# Fitting a nanobody to a greasy patch with polar edges

Burying an oily surface is favorable, but burying a polar group without a partner is costly. The site considered here, on a DUF1080 domain-containing protein from Planctomycetota, poses both problems at once: its strands and loops mix aromatic and aliphatic side chains with arginines and a histidine. The structures and binding effects that follow all come from a prediction model, not from the bench.

The target sequence: MDNRGGWILNLISGYNRREDSLPTPTRDNNMRMSVISLFLLLVFSQKPIQAMEPSLDLSGRWPSGFWRSDTSGHRGPLRANFRQQDNGNYRVIFYGRFWGVIPFRYGVTLEVTGHQGDRVLMSGSSRLGPILGTFTYQAEANATDFQATFNSRREYGVFNLKRD

The starting nanobody: QVQLQESGGGLVQAGDSLRLSCAASGRTISDYAMGWFRQAPGKEREFVAASGSNTYYADSVKGRFTISRNNAKNTVYLQMNSLKPEDTAVYYCVALELLYNERGDPIAGLEYWGQGTQVTVSS

This is the structural model for those sequences.
């Protein structure tokens, strides 16, 4: 537990970051020197700006798919509705069935975190109360296929959806 | 929390009937969706029947099996008629505690499993 932190993100090119200048050793700055500079220039030049462009709208109905818990072995049908928010993130309502028959309905906000090839990358979390705790989600999708993993302290598994 | 004890399994012949019981303690079954699963040797557990707001059956048992409850005895039953060798399995009673959001939508569930009771149907 070395206080030196060191991983992140200095940043970077000598910008002045009083507020806007980046990383200082407090919670938001600290990116370091030299060899890191070459790596950071490559990452910086690649396109932090372009990663913010919305190239795909996932909004609408996703009428088929499945969920599977890799902890319990249970699985069932899944469908969803996506709605893009003003900030570009998605409010998603999942509809599924416990035991294949008992319906459930579950909402989560998925934040767009980037793009890779033809895929939108997303993550989210939701607290399901004191017993189940927090579920976290990592997801990716193109126009017709959505895949996510979910994880909590008690359970993990996948959601898969398709649309045409 | 809720504890479940199955009974009533045994060896029977094809065409026979058998009734399984699942006695619950610790909590009342009226707070749960109740169900039966079974697991044949070498296979995954499979859903058999459920009793919640509605009643549900696997296609392979519809018309032959009936799930029912007696809330006063805190007990769930599975009446199994016209048994076939394919019904041979360990049968498990399961309680599902549904968790709801503020709008009353079920958003998650916790399962509580019994120990199982063996049913063997001979040709």
């Amino acid at each position: 537990m070395d206080n030196r932190g060191g991983w992140i993100l200095n940043l970077i090119s000598g910008y002045n970051r009083r507020e806007d200048s980046l990383p200082t050793p407090t919670r938001d700055n600290n990116m370091r020197m030299s060899v890191i500079s070459l790596f950071l220039l490559l990452v910086f030049s690649q396109k932090p700006i372009q990663a913010m462009e919305p190239s795909l709208d996932l909004s609408g109905r996703w009428p088929s798919g499945f969920w599977r818990s890799d902890t319990s072995g249970h699985r069932g049908p899944l469908r969803a509705n996506f709605r893009q928010q003003d900030n570009g993130n998605y409010r998603v309502i999942f509809y599924g069935r416990f035991w294949g028959v008992i319906p459930f309905r579950y909402g989560v906000t998925l934040e767009v975190t980037g793009h890779q090839g033809d895929r939108v990358l997303m993550s989210g979390s939701s607290r399901l109360g004191p017993i189940l705790g927090t579920f976290t989600y990592q997801a990716e999708a193109n126009a017709t296929d959505f895949q996510a993993t979910f994880n909590s302290r008690r359970e993990y598994g996948v959601f898969n959806l398709k649309r045409d | 929390q809720v504890q479940l004890q199955e009974s009533g399994g045994g060896l029977v012949q094809a065409g026979d009937s058998l009734r399984l019981s699942c006695a619950a303690s610790g909590r009342t079954i009226s707070d749960y969706a109740m169900g039966w699963f079974r697991q044949a040797p070498g296979k995954e557990r499979e859903f058999v029947a459920a009793s919640g707001s509605n009643t549900y059956y696997a296609d392979s048992v519809k018309g032959r099996f009936t799930i029912s409850r007696n809330n006063a005895k805190n007990t769930v039953y599975l009446q199994m008629n016209s048994l076939k060798p394919e019904d041979t399995a360990v049968y498990y009673c399961v309680a599902l505690e549904l968790l709801y959001n503020e709008r009353g939508d079920p958003i998650a569930g916790l399962e509580y499993w019994g120990q199982g009771t063996q049913v063997t149907v001979s040709s």

Residues are numbered sequentially along each chain, without an antibody numbering scheme.

At the start, binder F37, F47, A50, V94 and L96 surround target W99, while binder F47 and Y56 touch target V101. In the binder's CDR3 loop, D105 forms a salt bridge with target R105, P106 pairs with that residue's backbone, and E111 hydrogen-bonds to target H74 and W99.

Every replacement is in the binder. Each design is compared with the working design, the best so far, and its replacements are dropped unless noted.

## Around target F98 and W99

If G35L, A95G and G109P are made, the binder is predicted to bind far worse. The original residues only graze the target, G35 and A95 at target W99 and G109 at target F98. The model cannot place the variant reliably. Glycine and proline differ greatly in the backbone shapes they allow, so altered loop geometry is one possible cause.

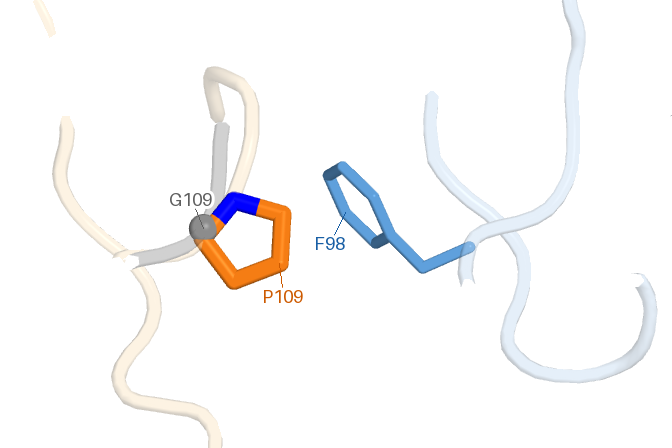
G109P near target F98, laid onto the earlier pose, with the old side chain gray, the new one orange and target residues blue. Only one of the repeated predictions is pictured each time, with dashes for its possible hydrogen bonds; the text counts only contacts that most of the models share.

With A50E and I107S, predicted binding weakens sharply. Binder A50 lies against target W99 and binder I107 against target Y106. No dependable pose remains, but both replacements bring polar groups to aromatic surfaces, which probably costs hydrophobic contact.

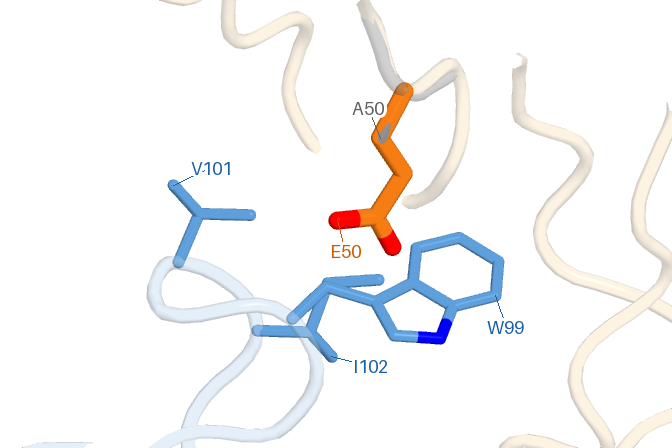
A50E laid onto the earlier pose, with target W99, V101 and I102.

In the L98W, L99M, I107H variant, the modelled interaction is weakened. The pose shifts, and binder residue 98 trades target F98 for I102. Binder M99 adds target I131 to L132, and binder H107 adds target L128 to Y106. Contacts are gained, so they do not explain the loss.

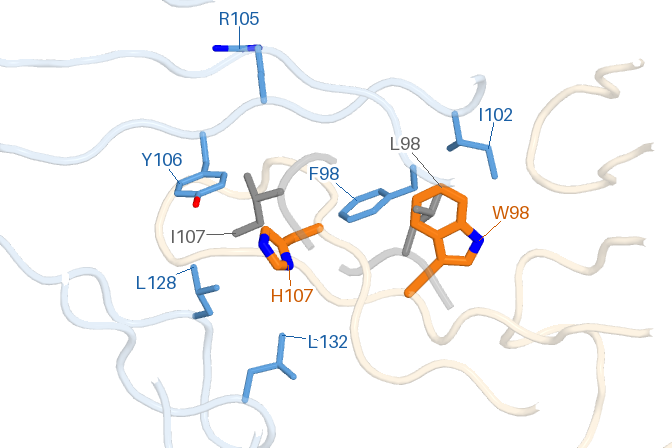
I107H and L98W with target F98, I102, Y106 and L128.

## The strand edge and the binder's acidic residues

If S53R, P106T and G109L are made, the binder is expected to bind better, and this becomes the working design. Binder residue 53 makes no lasting contact either way. Binder T106 keeps the proline's contact with target F104 and its backbone pairing with target R105, and adds a hydrogen bond to that backbone. As the pose shifts, binder L109 reaches target W7, F98 and F104. Either the hydroxyl or the added nonpolar surface could account for the gain.

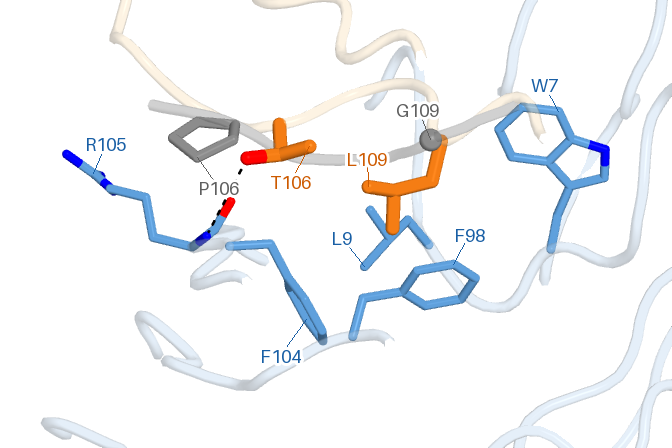
P106T and G109L with target W7, F98, F104 and R105, the old binder laid onto the new pose.

With D105E and E111R, computed binding drops steeply, and no trustworthy pose emerges. The longer glutamate may misalign the salt bridge to target R105. Arginine, a donor, cannot accept hydrogen bonds from target H74 and W99 as binder E111 can.

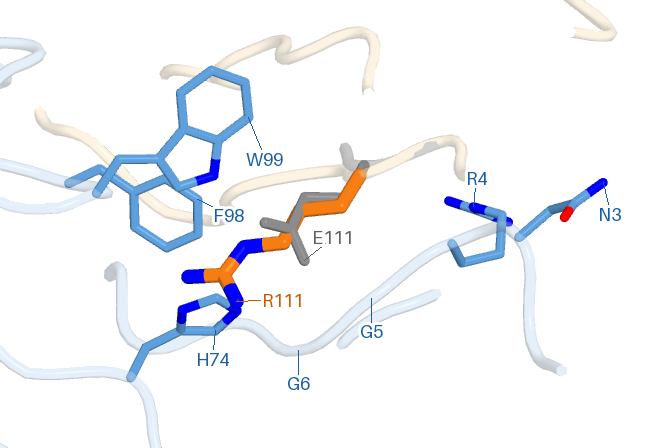
E111R laid onto the earlier pose, with target H74, F98 and W99.

In the E111D, Y112W variant, the predicted interaction is preserved, with no gain to carry forward. Despite a shifted pose, binder D111 still hydrogen-bonds to target H74 and W99, and binder W112 meets target N3 as the tyrosine does. The carboxylate seems to matter more than its reach.

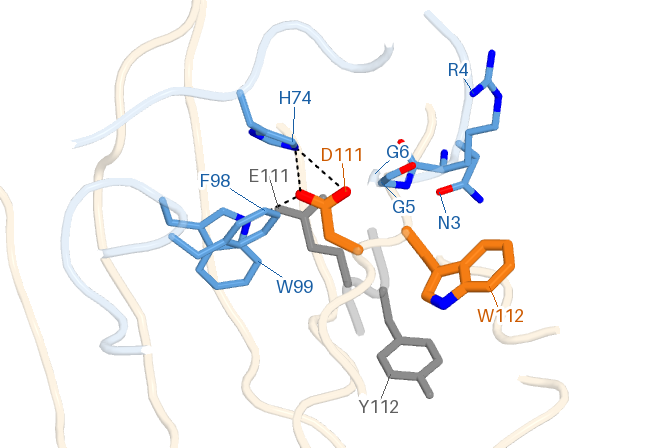
E111D and Y112W with target N3, H74, F98 and W99.

If Y56F and I107V are made, the binder is predicted to bind much worse. The pose moves: binder residue 56 leaves target I102 for W99 and G100 while keeping V101, and binder F47 loses target V101. Binder V107 touches target L128, where the isoleucine has no steady partner. These small chemical changes may upset the seating of the whole binder.

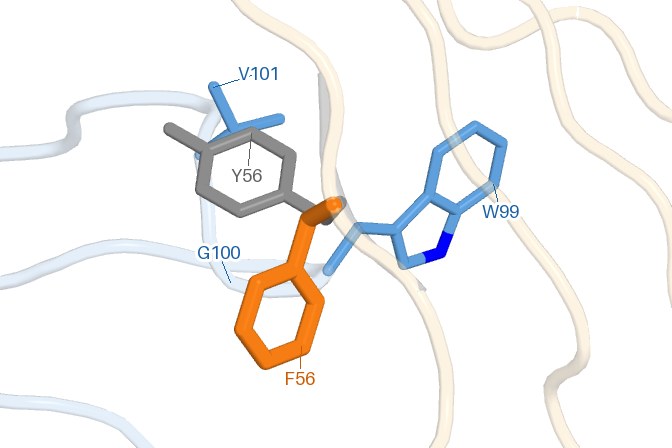
Y56F with target W99, G100 and V101, the old binder laid onto the new pose.

With I107V and E111Y, expected binding falls heavily, and the pose becomes uncertain. Tyrosine removes the carboxylate that serves target H74 and W99. However, I107V also appears in the previous design, so the blame cannot go to E111Y alone.

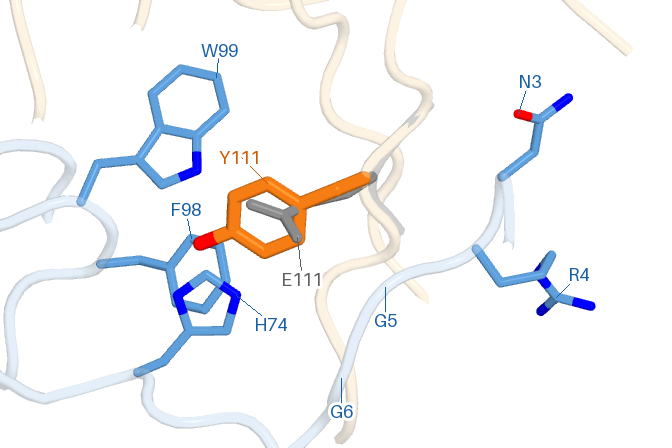
E111Y laid onto the earlier pose, with target H74, F98 and W99.

## The middle of CDR3

In the A108P, L110G variant, the modelled interaction is strengthened, making it the working design. Binder P108 rests against target F98, which the alanine does not steadily reach, and L110G gives up only a glancing touch on target W7. The pose shifts, returning binder L98 to target F98 while binder L109 and E111 leave it. Proline offers a nonpolar ring and a restrained backbone, and the glycine may help the loop accommodate it.

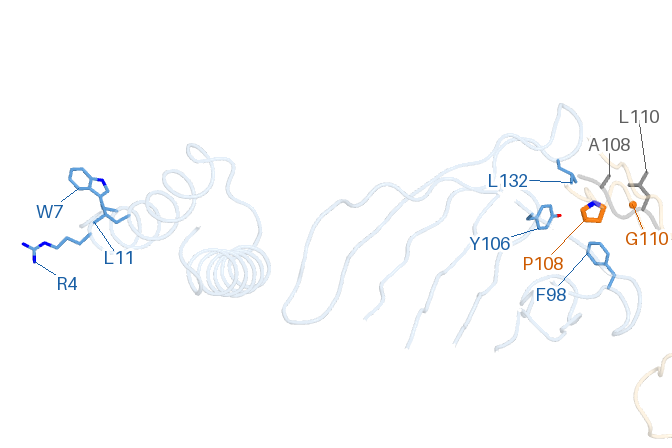
A108P and L110G with target W7, F98 and Y106.

If I107Y and P108I are made, the binder is expected to bind worse. Binder Y107 adds target Y106 to the isoleucine's contact with target L128, and binder I108 still meets target F98. The contacts offer no explanation, though losing proline's rigidity might.

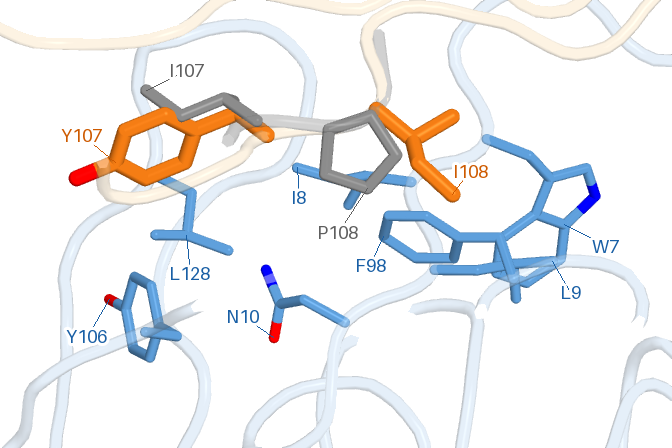
I107Y and P108I with target F98, Y106 and L128, the old binder laid onto the new pose.

With G52S and R103A, predicted binding holds steady, and the working design stays as it is. Binder S52 merely brushes target I102. Binder A103 removes a positive charge near target R91 and keeps the backbone hydrogen bond to target R105. The apparent repulsion may therefore cost little.

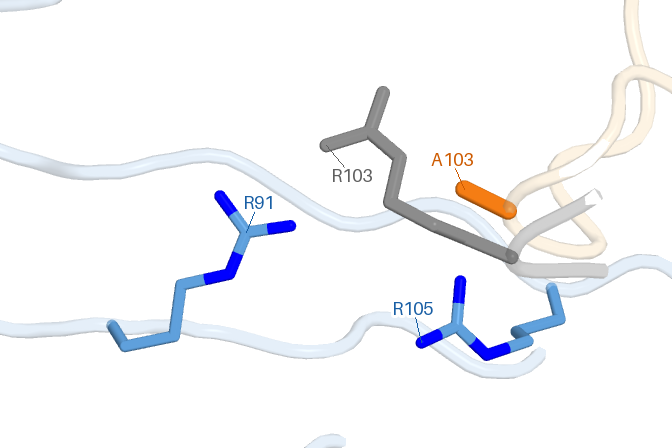
R103A with target R91 and R105.

In the G104A, P108A variant, the computed interaction is weakened. Binder residue 104 still skims target R105 and residue 108 still meets target F98, but the pose moves. Replacing both a glycine and a proline may change the loop's preferred shape.

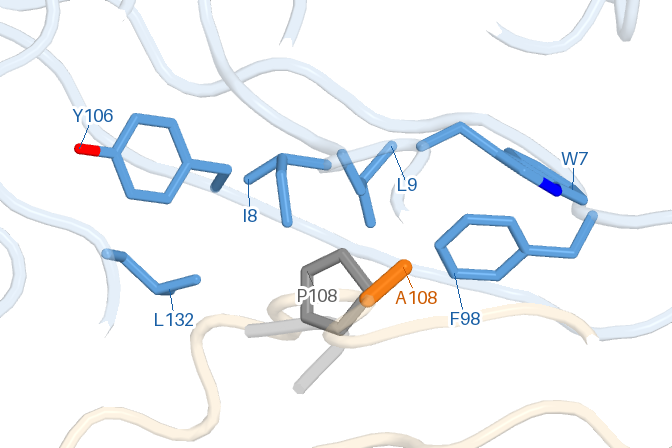
P108A with target W7, F98, Y106 and L132.

If L96Y, T106L and P108Y are made, the binder is predicted to bind far worse, and the model finds no convincing placement. The tyrosines may crowd target F98 and W99, and leucine lacks the hydroxyl that binder T106 offers the backbone of target R105.

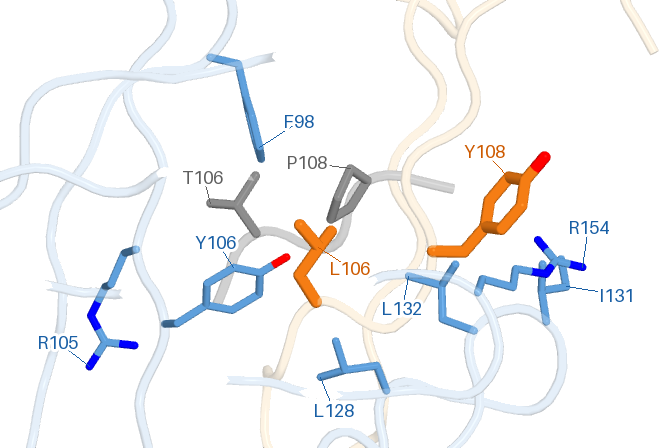
T106L and P108Y laid onto the earlier pose, with target F98, R105 and Y106.

## CDR2, CDR3 and the target's strands and loops

With R53D and T106P, modelled binding weakens greatly. Binder residue 53 remains out of contact, while P106 loses target F104 and R105. In the shifted pose, binder R103 and D105 also lose hydrogen bonds, to target R105 and G107 respectively. Proline pairs with this strand in the starting design, so its effect may depend on the surrounding loop, and the charge reversal at 53 could contribute.

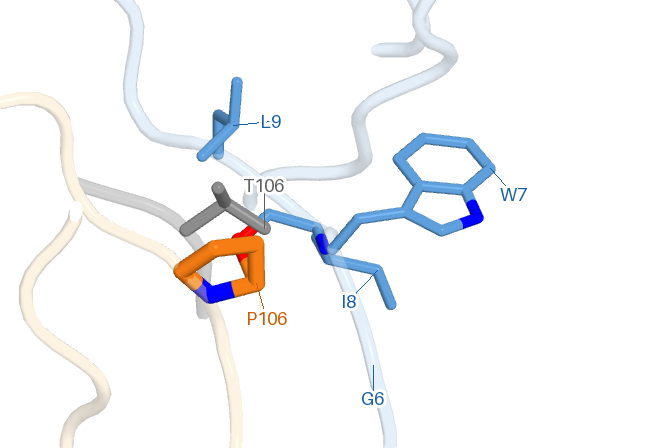
T106P with target G6, W7, I8 and L9, the old binder laid onto the new pose.

In the L96Y, I107W variant, the predicted interaction is much weaker, leaving no credible pose. Binder L96 fits against target F98 and W99, and binder I107 against target L128. Large, rigid rings may not fit these spaces.

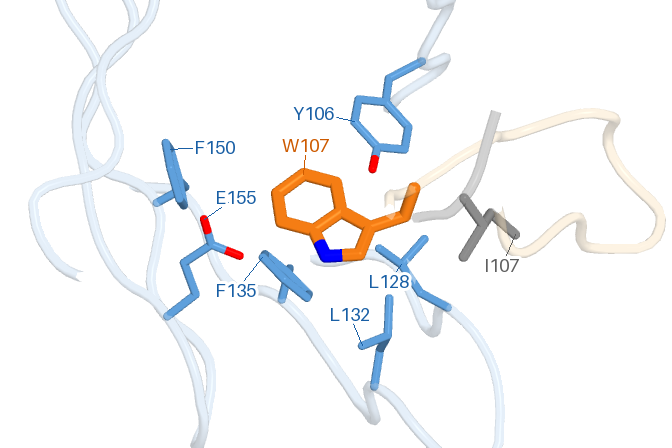
I107W laid onto the earlier pose, with target Y106, L128 and L132.

If A50M, Y56I and P108V are made, the binder is expected to bind far worse. The original residues cover target W99, V101, I102 and F98, and the variant cannot be positioned with confidence. All three new side chains are hydrophobic, which suggests that shape matters as well as greasiness.

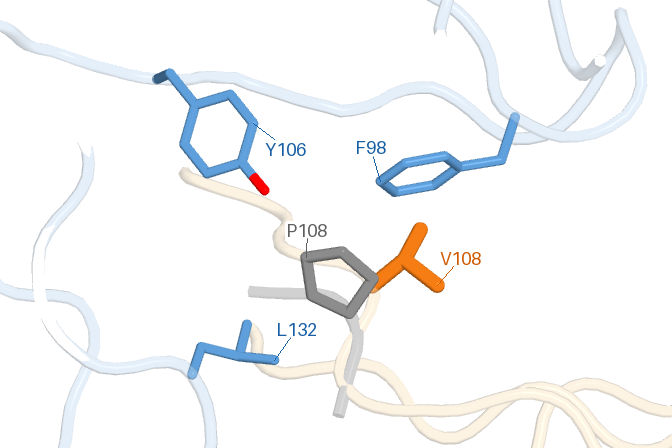
P108V laid onto the earlier pose, with target F98, Y106 and L132.

With T106V and P108A, computed binding weakens. Valine resembles threonine but has no hydroxyl, so binder V106 keeps the backbone pairing with target R105 and loses the additional hydrogen bond. Binder A108 moves from target F98 to L132 as the pose shifts. Either change could be responsible.

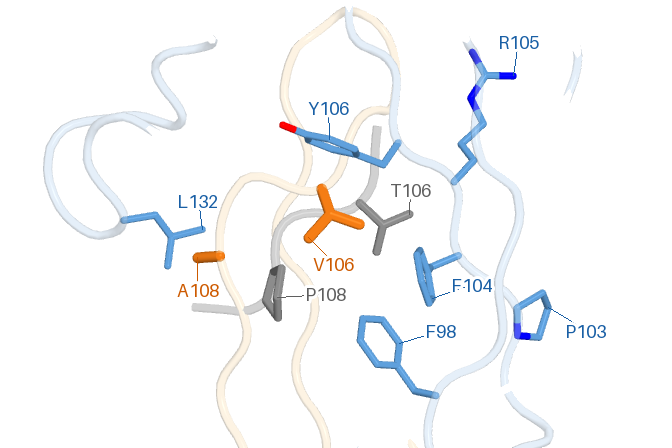
T106V and P108A with target F98, F104, R105 and L132.

In the E102S, L109D variant, the predicted interaction is strengthened, and both replacements are kept. Binder residue 102 has no steady contact before or after. Binder L109 only grazes target I131, whereas D109 sits against target G129 and I131 and hydrogen-bonds to the backbone of I131 and L132. A loop with oily side chains can still expose backbone NH groups, and the carboxylate probably exploits them, although E102S may share the credit.

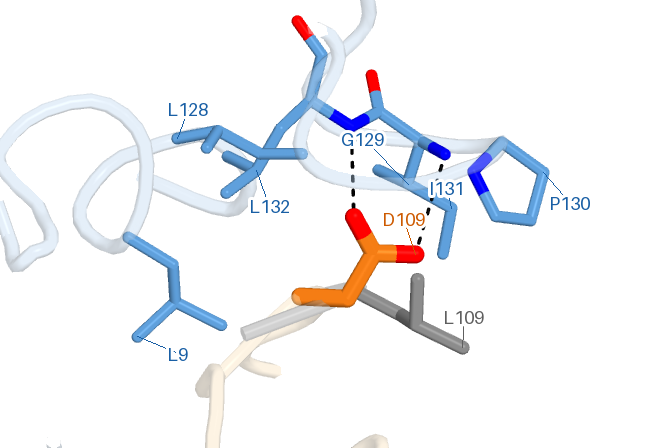
L109D with target G129, P130, I131 and L132, the old binder laid onto the new pose.

## The assembled interface

This last design is the best overall. It carries S53R, E102S, P106T, A108P, G109D and L110G, has a confidently modelled interface, and is predicted to bind far better than the starting nanobody.

Its sequence: QVQLQESGGGLVQAGDSLRLSCAASGRTISDYAMGWFRQAPGKEREFVAASGRNTYYADSVKGRFTISRNNAKNTVYLQMNSLKPEDTAVYYCVALELLYNSRGDTIPDGEYWGQGTQVTVSS

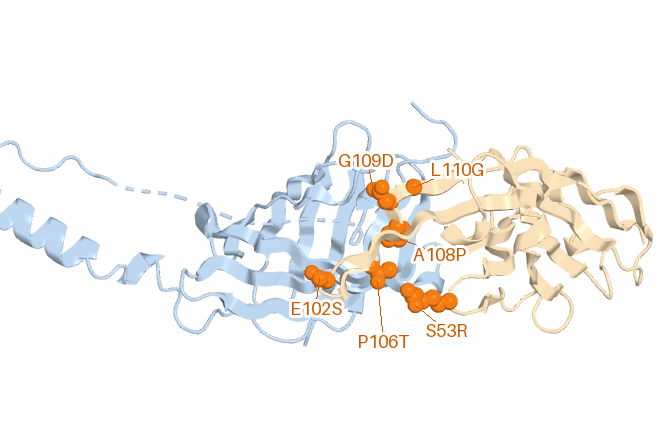
The whole final complex, with the target pale blue, the binder pale orange and the side chains that differ from the start as orange spheres.

## What this target wants

Because the replacements come in groups, the lessons for single positions are inferences. The predictions favor a snug nonpolar cradle for target W99, built from binder F37, F47, A50, V94 and L96, with binder Y56 covering target V101 and I102. They also favor binder I107 against target Y106 and L128, and binder P108 against target F98. Every design that replaces either one fares worse.

Among the polar contacts, the predictions favor aspartate at binder 105 for target R105, aspartate at 109 for the backbone of target I131 and L132, and either acid at 111 for target H74 and W99. Threonine suits binder 106, although only its backbone pairing with target R105 persists in the final model.

The changes to avoid, on these predictions, are added bulk or charge in the cradle, loss of the carboxylate at binder 111, and replacements that disturb CDR3's pairing with the target strand.